# Antibody substitutions against an HPr domain-containing protein

The target was an HPr domain-containing protein from Thermoactinomycetaceae.

Target sequence: MPVRKKRNFTIRAKPSLREVTQFVETARRYSSHIMVCHGKITANSKGLLGLVSLFVGVESGDQLVLTAAGPDAEQALKQLSDFFHNIPIYEGTSLEASVQNEQTSR

Starting antibody Fv: VH: EVQLVESGGGLVQPGGSLRLSCAASGFTFISYTMHWVRQAPGKGLEWVAGILSIVNFAYYADSVKGRFTISADTSKNTAYLQMNSLRAEDTAVYYCARRGDDDEDDFDYWGQGTLVTVSS VL: DIQMTQSPSSLSASVGDRVTITCRASQDIIKYLAWYQQKPGKAPKLLISWASSLQSGVPSRFSGSGSGTDFTLTISSLQPEDFATYYCQQNFRILVTFGQGTKVEIK

The predicted pose of the binder on its target:
């Protein structure tokens, strides 16, 4: 009976398609069952269709929740939440993300 | 029950254009990604493009990027492949296939294929 | 892109033989590996998902194994209807790739 662990975070910028695909590919490296939640919408972190559909409705400053169950759940949650804190700024700084860049965990 | 039927193949000159269709039936179209996979005569399978029809999000193999456009009309349960700037190496049978969103899912149903010949 | 390399490119075997086909990925794909059978003039048919999960209706003489970069399709007792070309395919990345194929001919 695995206990689901969770981690909340605020997204700095709406992720691009490339970033969503990299997130999916990163999540697939973990054996845990990992879900992404935005409000009442939930998607499997390892499924591209559901995750892209979820992120269409996500804006800068929104709260997201990751949940995970499995032997590597804590590692998965840390790596995947850090993924969104470290989203690179492309071709100049995103205007909606300029205030959030000071939340770097390292 | 699940059926995928490709159409629109034919003979076309280099530099020409062609539009393929894949009519789907027997399943909930928006619950699957739709894909095109091609096979040149006597050669292996090559994935070409895929689409998430619910959000009209498309992605492509490098060999066709910029020349081909995959799209879908969810009201008609149909995926399309618009092929522009065709080259001789695009000559192939083009298959339509579906994939579910479970991470264990793969291309479980395929159409019969439609032949595209690019020749002067 | 992840390259998928199959070995051998072709083989001939007798009915009843054990046949083994290998597939190597250029990077770790965990178990995101499928096997397909294709007979001449027909569309491919999915045999195995998740490296080892047999699809419904596929005979139990087919089995898959492996993880990471090295994968194997085994036919435990080759039958005349198993004459076909077999493809492996990774679905770890959004950009799907197939192996070059292995043609199995019955003596």
């Amino acid at each position: 009976m695995p206990v689901r662990k969770k981690r909340n975070f605020t997204i700095r910028a709406k992720p691009s398609l490339r970033e969503v695909t990299q997130f999916v590919e990163t999540a697939r490296r973990y054996s845990s069952h990992i879900m992404v939640c935005h409000g009442k919408i939930t998607a499997n972190s390892k499924g591209l269709l559901g995750l892209v559909s979820l992120f269409v409705g996500v804006e800068s400053g929104d709260q997201l929740v990751l949940t995970a169950a499995g032997p590597d759940a804590e590692q998965a949650l840390k790596q995947l939440s850090d993924f969104f804190h470290n989203i690179p700024i492309y071709e100049g700084t995103s205007l909606e993300a300029s205030v959030q860049n000071e939340q770097t965990s390292r | 029950e699940v059926q995928l039927v490709e159409s629109g193949g034919g003979l076309v000159q280099p530099g020409g254009s062609l539009r393929l269709s894949c009519a789907a039936s027997g399943f909930t179209f928006i619950s699957y990604t739709m894909h095109w996979v091609r096979q040149a005569p006597g050669k292996g399978l090559e994935w070409v493009a895929g689409i998430l029809s619910i959000v009209n999000f498309a992605y492509y193999a490098d060999s066709v990027k910029g020349r081909f456009t995959i799209s879908a009309d969810t009201s008609k349960n149909t995926a399309y492949l618009q092929m522009n700037s065709l080259r001789a190496e695009d000559t192939a049978v083009y298959y339509c296939a579906r994939r579910g969103d479970d991470d264990e899912d793969d291309f479980d149903y395929w159409g019969q294929g439609t032949l595209v010949t690019v020749s002067s | 892109d992840i390259q998928m390399t199959q070995s051998p490119s072709s083989l001939s075997a007798s009915v009843g033989d054990r046949v083994t086909i290998t597939c190597r990925a250029s990077q770790d794909i965990i178990k995101y590996l499928a096997w397909y059978q294709q007979k001449p003039g027909k569309a491919p048919k999915l045999l195995i998902s998740w490296a080892s999960s047999l699809q419904s209706g596929v005979p139990s003489r087919f089995s898959g194994s492996g993880s990471g970069t090295d994968f194997t399709l085994t036919i435990s007792s080759l039958q005349p209807e198993d004459f076909a070309t077999y493809y492996c395919q990774q679905n770890f990345r959004i950009l799907v790739t197939f192996g070059q194929g292995t043609k199995v001919e019955i003596k």

Every structure and outcome described here was predicted by computation rather than measured.

## Contacts with L49 and E25

The first variant, H:I54Y, replaced a CDR-H2 isoleucine that grazed target L49 and S53. (H: and L: mark the antibody's heavy and light chains, each numbered sequentially; unprefixed residues are the target's.) The substitution was expected to hurt. No reliable pose emerged, possibly because the larger ring did not fit beside the helix, and the starting design remained the template.

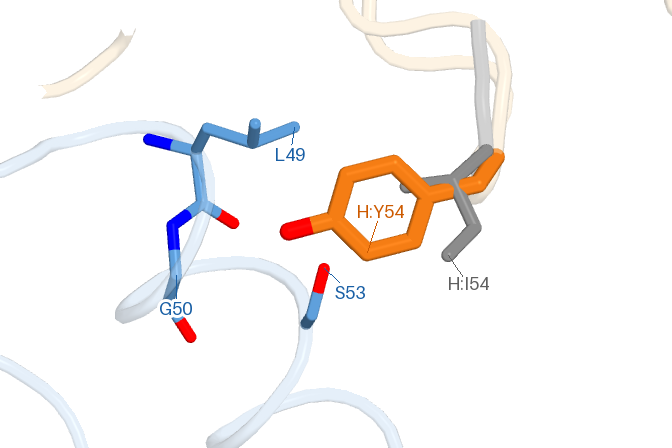
H:I54Y near target L49, G50 and S53, with the old side chain gray, the new one orange and target residues blue. The close-ups each come from a single predicted structure, whose polar contacts are dashed; some don't hold up in repeat predictions, and the text doesn't count them.

L:R93D reversed the charge of a CDR-L3 arginine that packed against E25 and formed a salt bridge with it. The modelled interface deteriorated, and the antibody could not be placed with confidence. Two facing carboxylates would probably turn attraction into repulsion.

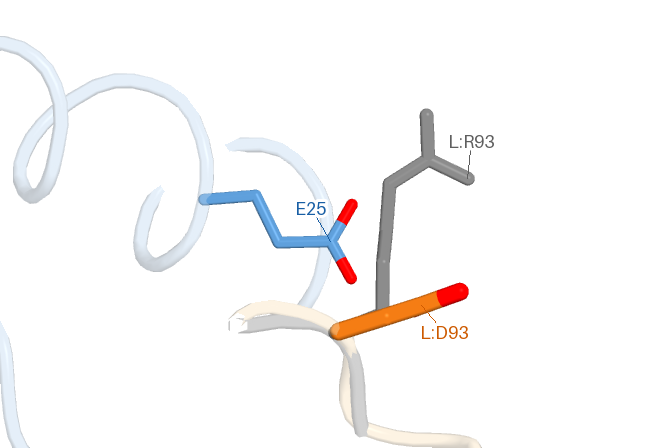
L:R93D beside target E25.

In CDR-H1, H:Y32N removed a tyrosine that made only slight contact with L49. This was expected to reduce affinity, and the pose was again uncertain. So small a contact hardly explained the loss, though the ring may have supported its own loop.

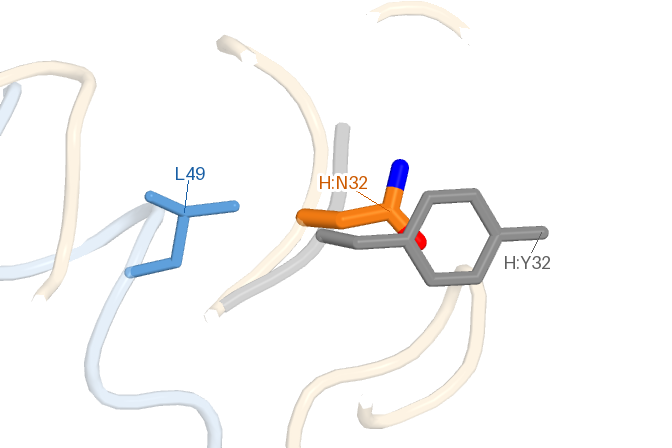
H:Y32N near target L49.

## Around K46, T21 and R28

H:D103E lengthened a CDR-H3 aspartate that just reached K46. The modelled interface improved, and this variant became the template. The glutamate packed against K46 and formed a salt bridge, suggesting that one extra methylene brought the charge within range.

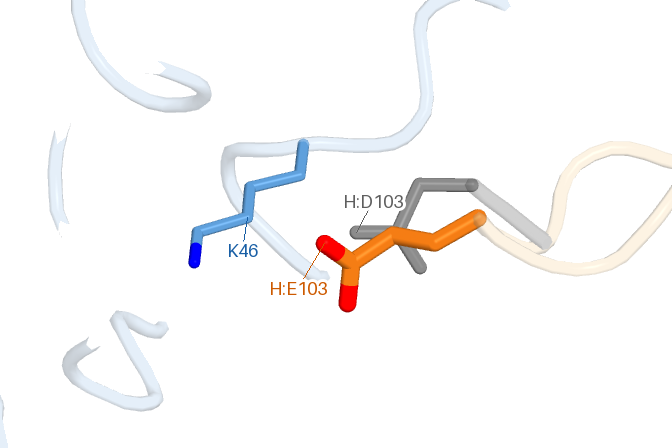
H:D103E beside target K46.

L:I94L altered a CDR-L3 residue that lay against T21 and L48 and hydrogen-bonded to E25 through its backbone. The change was expected to hurt and was set aside. Leucine kept all these contacts, leaving the cause unclear; isoleucine's branching close to the backbone may have suited the loop better.

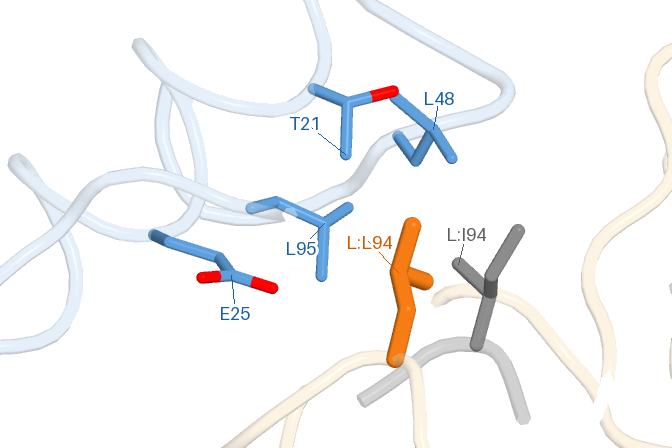
L:I94L with target T21, E25, L48 and L95.

L:I30R put a long, charged side chain in place of a CDR-L1 isoleucine that brushed R28 and R29. It was expected to enhance affinity greatly and joined H:D103E in the template. The arginine hydrogen-bonded to the backbone of R28 and Y30 and packed against R29 and S31. Carbonyls at the end of a helix are good partners for a guanidinium group, which probably outweighed the like charge of nearby K46.

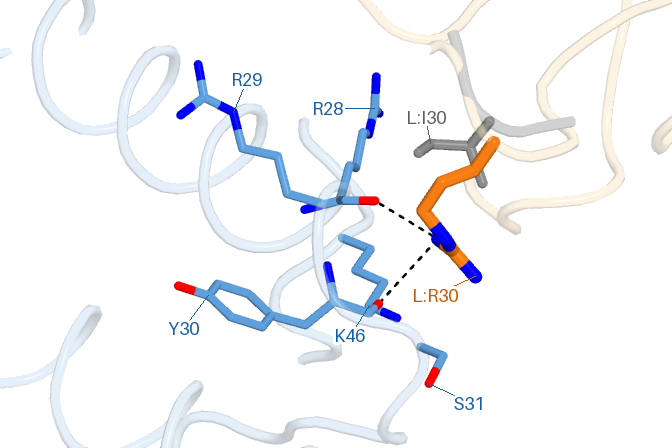
L:I30R with target R28, R29, Y30, S31 and K46.

## The G47–G50 backbone and the light-chain loops

H:D101N neutralized a CDR-H3 aspartate that rested on G47 and L49 and hydrogen-bonded to the backbone of L48, L49 and G50. The modelled interface deteriorated sharply. Asparagine kept the packing but only the bond to L49. A carboxylate can accept several hydrogen bonds from the exposed NH groups at a helix's start, and an amide was probably a poor stand-in within the same arrangement.

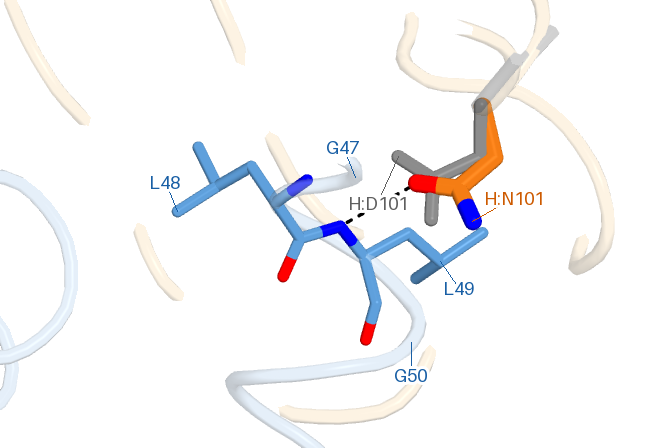
H:D101N against target G47, L48, L49 and G50.

L:Y32F removed the hydroxyl from a CDR-L1 tyrosine that packed against R28. Affinity was expected to fall. Phenylalanine still lay against R28, and H:Y60 gained contact with Q103, so the contacts did not explain why the hydroxyl seemed to matter.

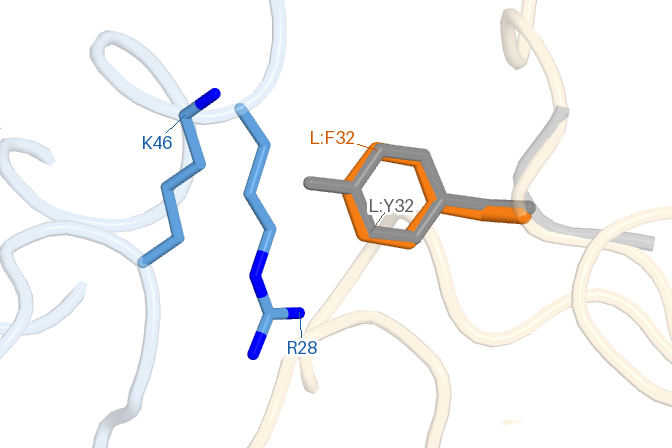
L:Y32F with target R28 and K46.

L:L95Q made a CDR-L3 position polar where leucine had no stable target contact. The modelled interface was essentially unchanged, and the template was kept. Glutamine found no lasting partner either.

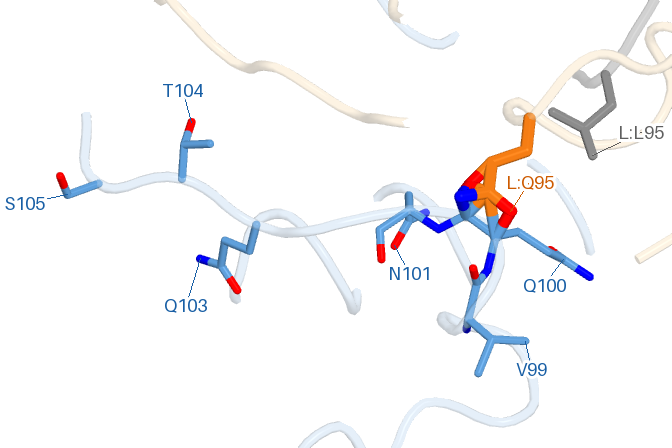
L:L95Q near target V99, Q100, N101, Q103, T104 and S105.

With L:Y32H, a smaller, more polar ring replaced the tyrosine lying on R28. This was expected to hurt. The pose shifted and histidine only skimmed R28, perhaps because it offered the arginine less surface.

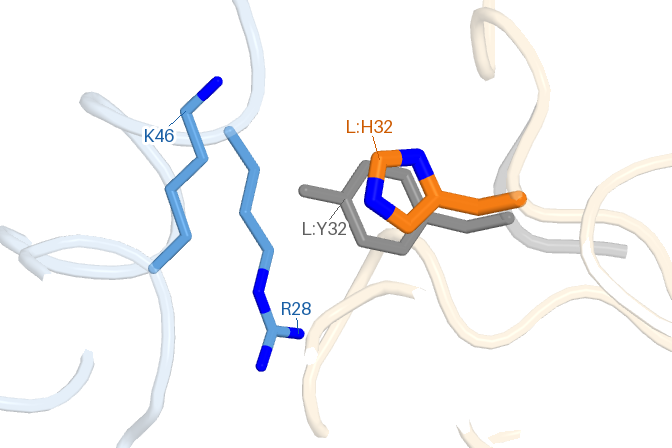
L:Y32H with target R28 and K46.

L:Y32M exchanged the same tyrosine for a flexible, nonaromatic side chain. The modelled interface deteriorated, although methionine still packed against R28. H:F57 gained contact with L48, while L:R30 packed against Y30 but lost its hydrogen bond to that residue's backbone. Tyrosine may therefore have helped position its neighbor.

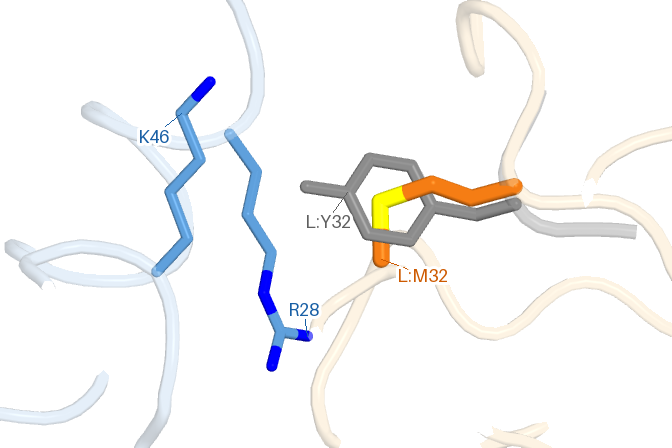
L:Y32M with target R28 and K46.

H:D101G removed the side chain that bonded to the L48–G50 backbone. It was expected neither to help nor to hurt, and was not carried forward. Glycine made only faint contact with G47, L48 and L49, and the pose shifted. H:F57 reached T21, and H:E103 traded its K46 salt bridge for a hydrogen bond to N44. This rearrangement may have offset the lost bonds in a way that asparagine did not allow.

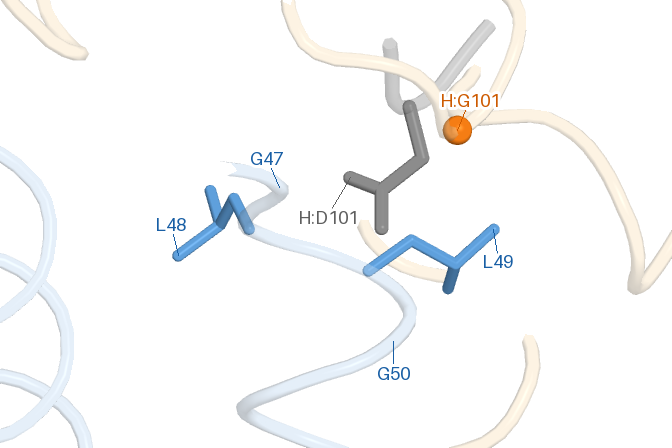
H:D101G against target G47, L48, L49 and G50.

L:R30Y replaced the arginine that bonded to the R28 and Y30 backbone and packed against R29 and S31. A large reduction in affinity was expected. The pose moved, and tyrosine retained only the S31 contact. Together with the original isoleucine, this suggested that the position needed arginine's reach and multiple hydrogen-bond donors more than bulk.

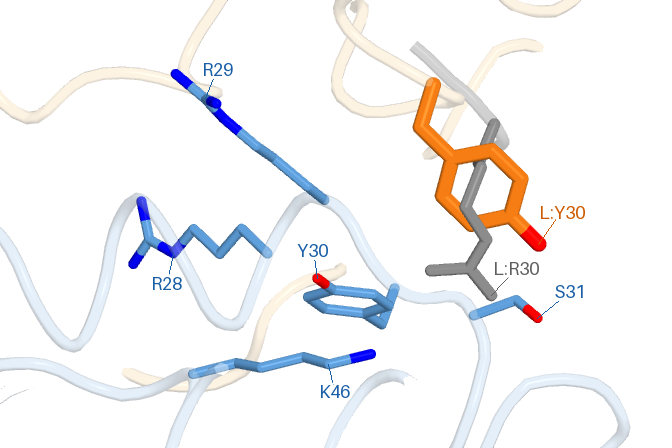
L:R30Y with target R28, R29, Y30, S31 and K46.

## The hydrophobic patch and the surrounding loops

H:L52I reshaped a CDR-H2 residue that packed against L48, L49 and V52. The substitution was expected to help and entered the template. Isoleucine kept all three partners, H:T33 picked up packing against L49, and H:F57 reached T21, while H:V55 lost contact with V52. The different branching plausibly let the heavy chain settle more closely onto the patch.

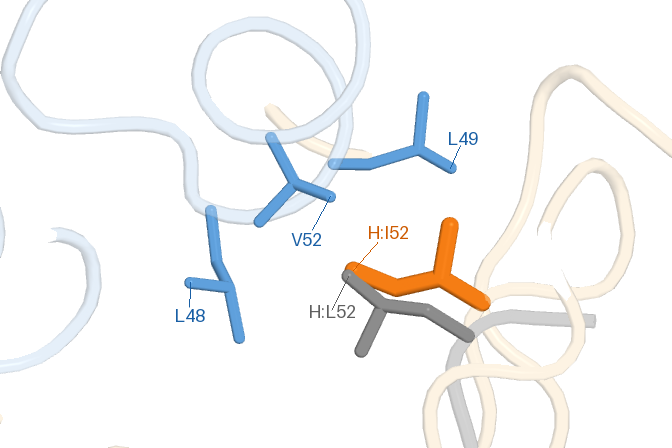
H:L52I against target L48, L49 and V52.

H:D106N removed a CDR-H3 charge that had no persistent target contact. Expected affinity stayed about level, and the template stood. Asparagine also stayed clear of the target, which likely explained why neutralizing this aspartate mattered so little.

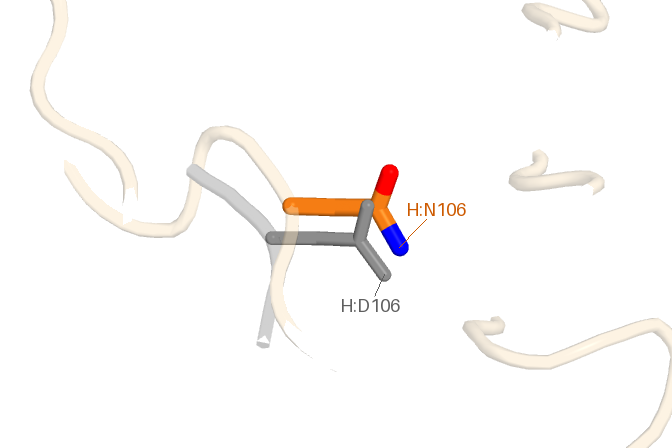
H:D106N, with no target residue close enough to draw.

H:N56G trimmed a CDR-H2 asparagine that likewise lacked a regular partner on the target. The modelled interface held steady, so the substitution was not adopted. Glycine made no stable contact, and the loop apparently tolerated the extra flexibility.

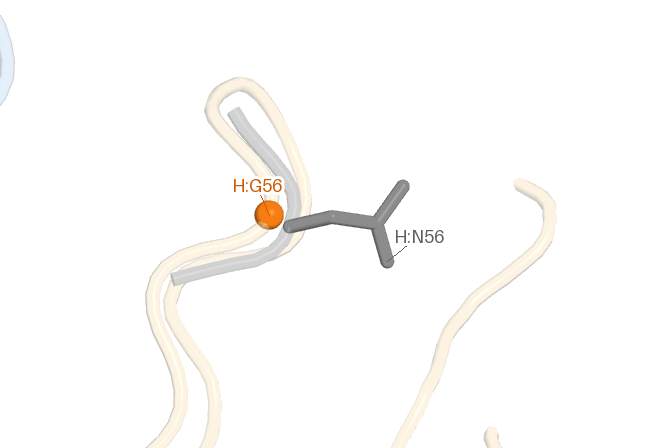
H:N56G, with no target residue close enough to draw.

L:Y32D placed a short acidic side chain where tyrosine packed against R28. It was expected to hurt badly, and no dependable pose was found. Although opposite in charge to R28, aspartate probably could not replace the broad surface of the tyrosine ring.

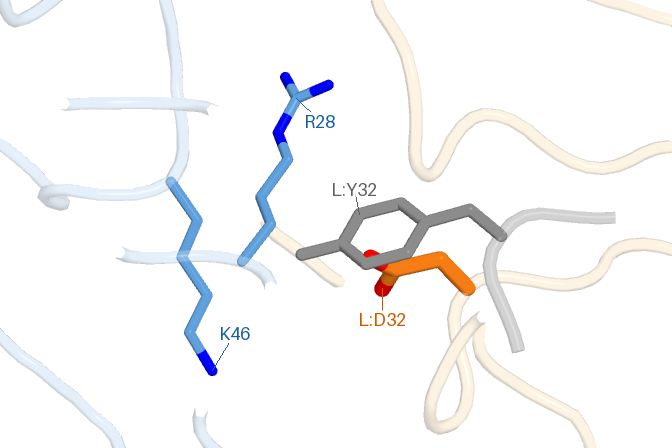
L:Y32D with target R28 and K46.

## What the target wanted from a binder

The best design combined H:D103E, L:I30R and H:L52I. Its modelled interface was confidently placed and greatly improved over the start.

Final antibody Fv: VH: EVQLVESGGGLVQPGGSLRLSCAASGFTFISYTMHWVRQAPGKGLEWVAGIISIVNFAYYADSVKGRFTISADTSKNTAYLQMNSLRAEDTAVYYCARRGDDEEDDFDYWGQGTLVTVSS VL: DIQMTQSPSSLSASVGDRVTITCRASQDIRKYLAWYQQKPGKAPKLLISWASSLQSGVPSRFSGSGSGTDFTLTISSLQPEDFATYYCQQNFRILVTFGQGTKVEIK

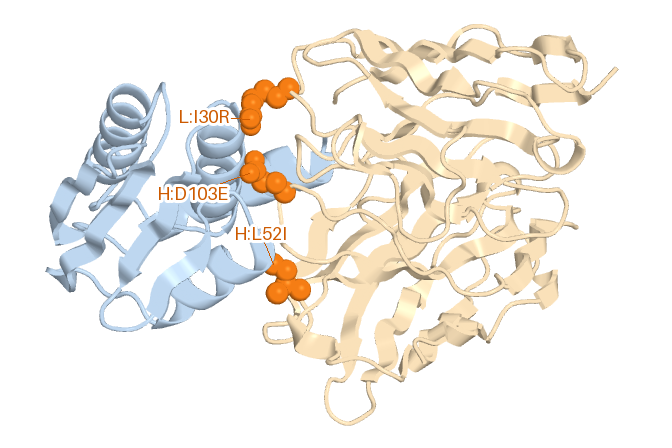
The final complex, with the target pale blue, the antibody pale orange and the three substituted side chains as orange spheres.

On the heavy chain, the predictions favored hydrophobic coverage of L48, L49 and V52, centered on H:I52 and flanked by H:T33 and H:Y59, with H:F57 covering L17 and T21. They favored glutamate at H:103 to reach K46, and aspartate over asparagine at H:101 to bond with the L48–G50 backbone. Glycine there performed comparably, but in a shifted pose.

On the light chain, they favored arginine at L:30 for the R28 and Y30 backbone, arginine at L:93 for E25, and isoleucine at L:94 against T21 and L48. R28 was held by backbone hydrogen bonds from L:N91 and L:F92 and by packing from L:Y32, where tyrosine outperformed all four alternatives.

The predictions argued against an acid facing E25, tyrosine at L:30 or H:54, and asparagine at H:32, even though the original residues at those two heavy-chain positions made little contact. The substitutions at L:95, H:56 and H:106, which lacked stable target contacts, made no appreciable difference. Expected gains came from adjusting length, branching and hydrogen bonding at positions already within reach of the target.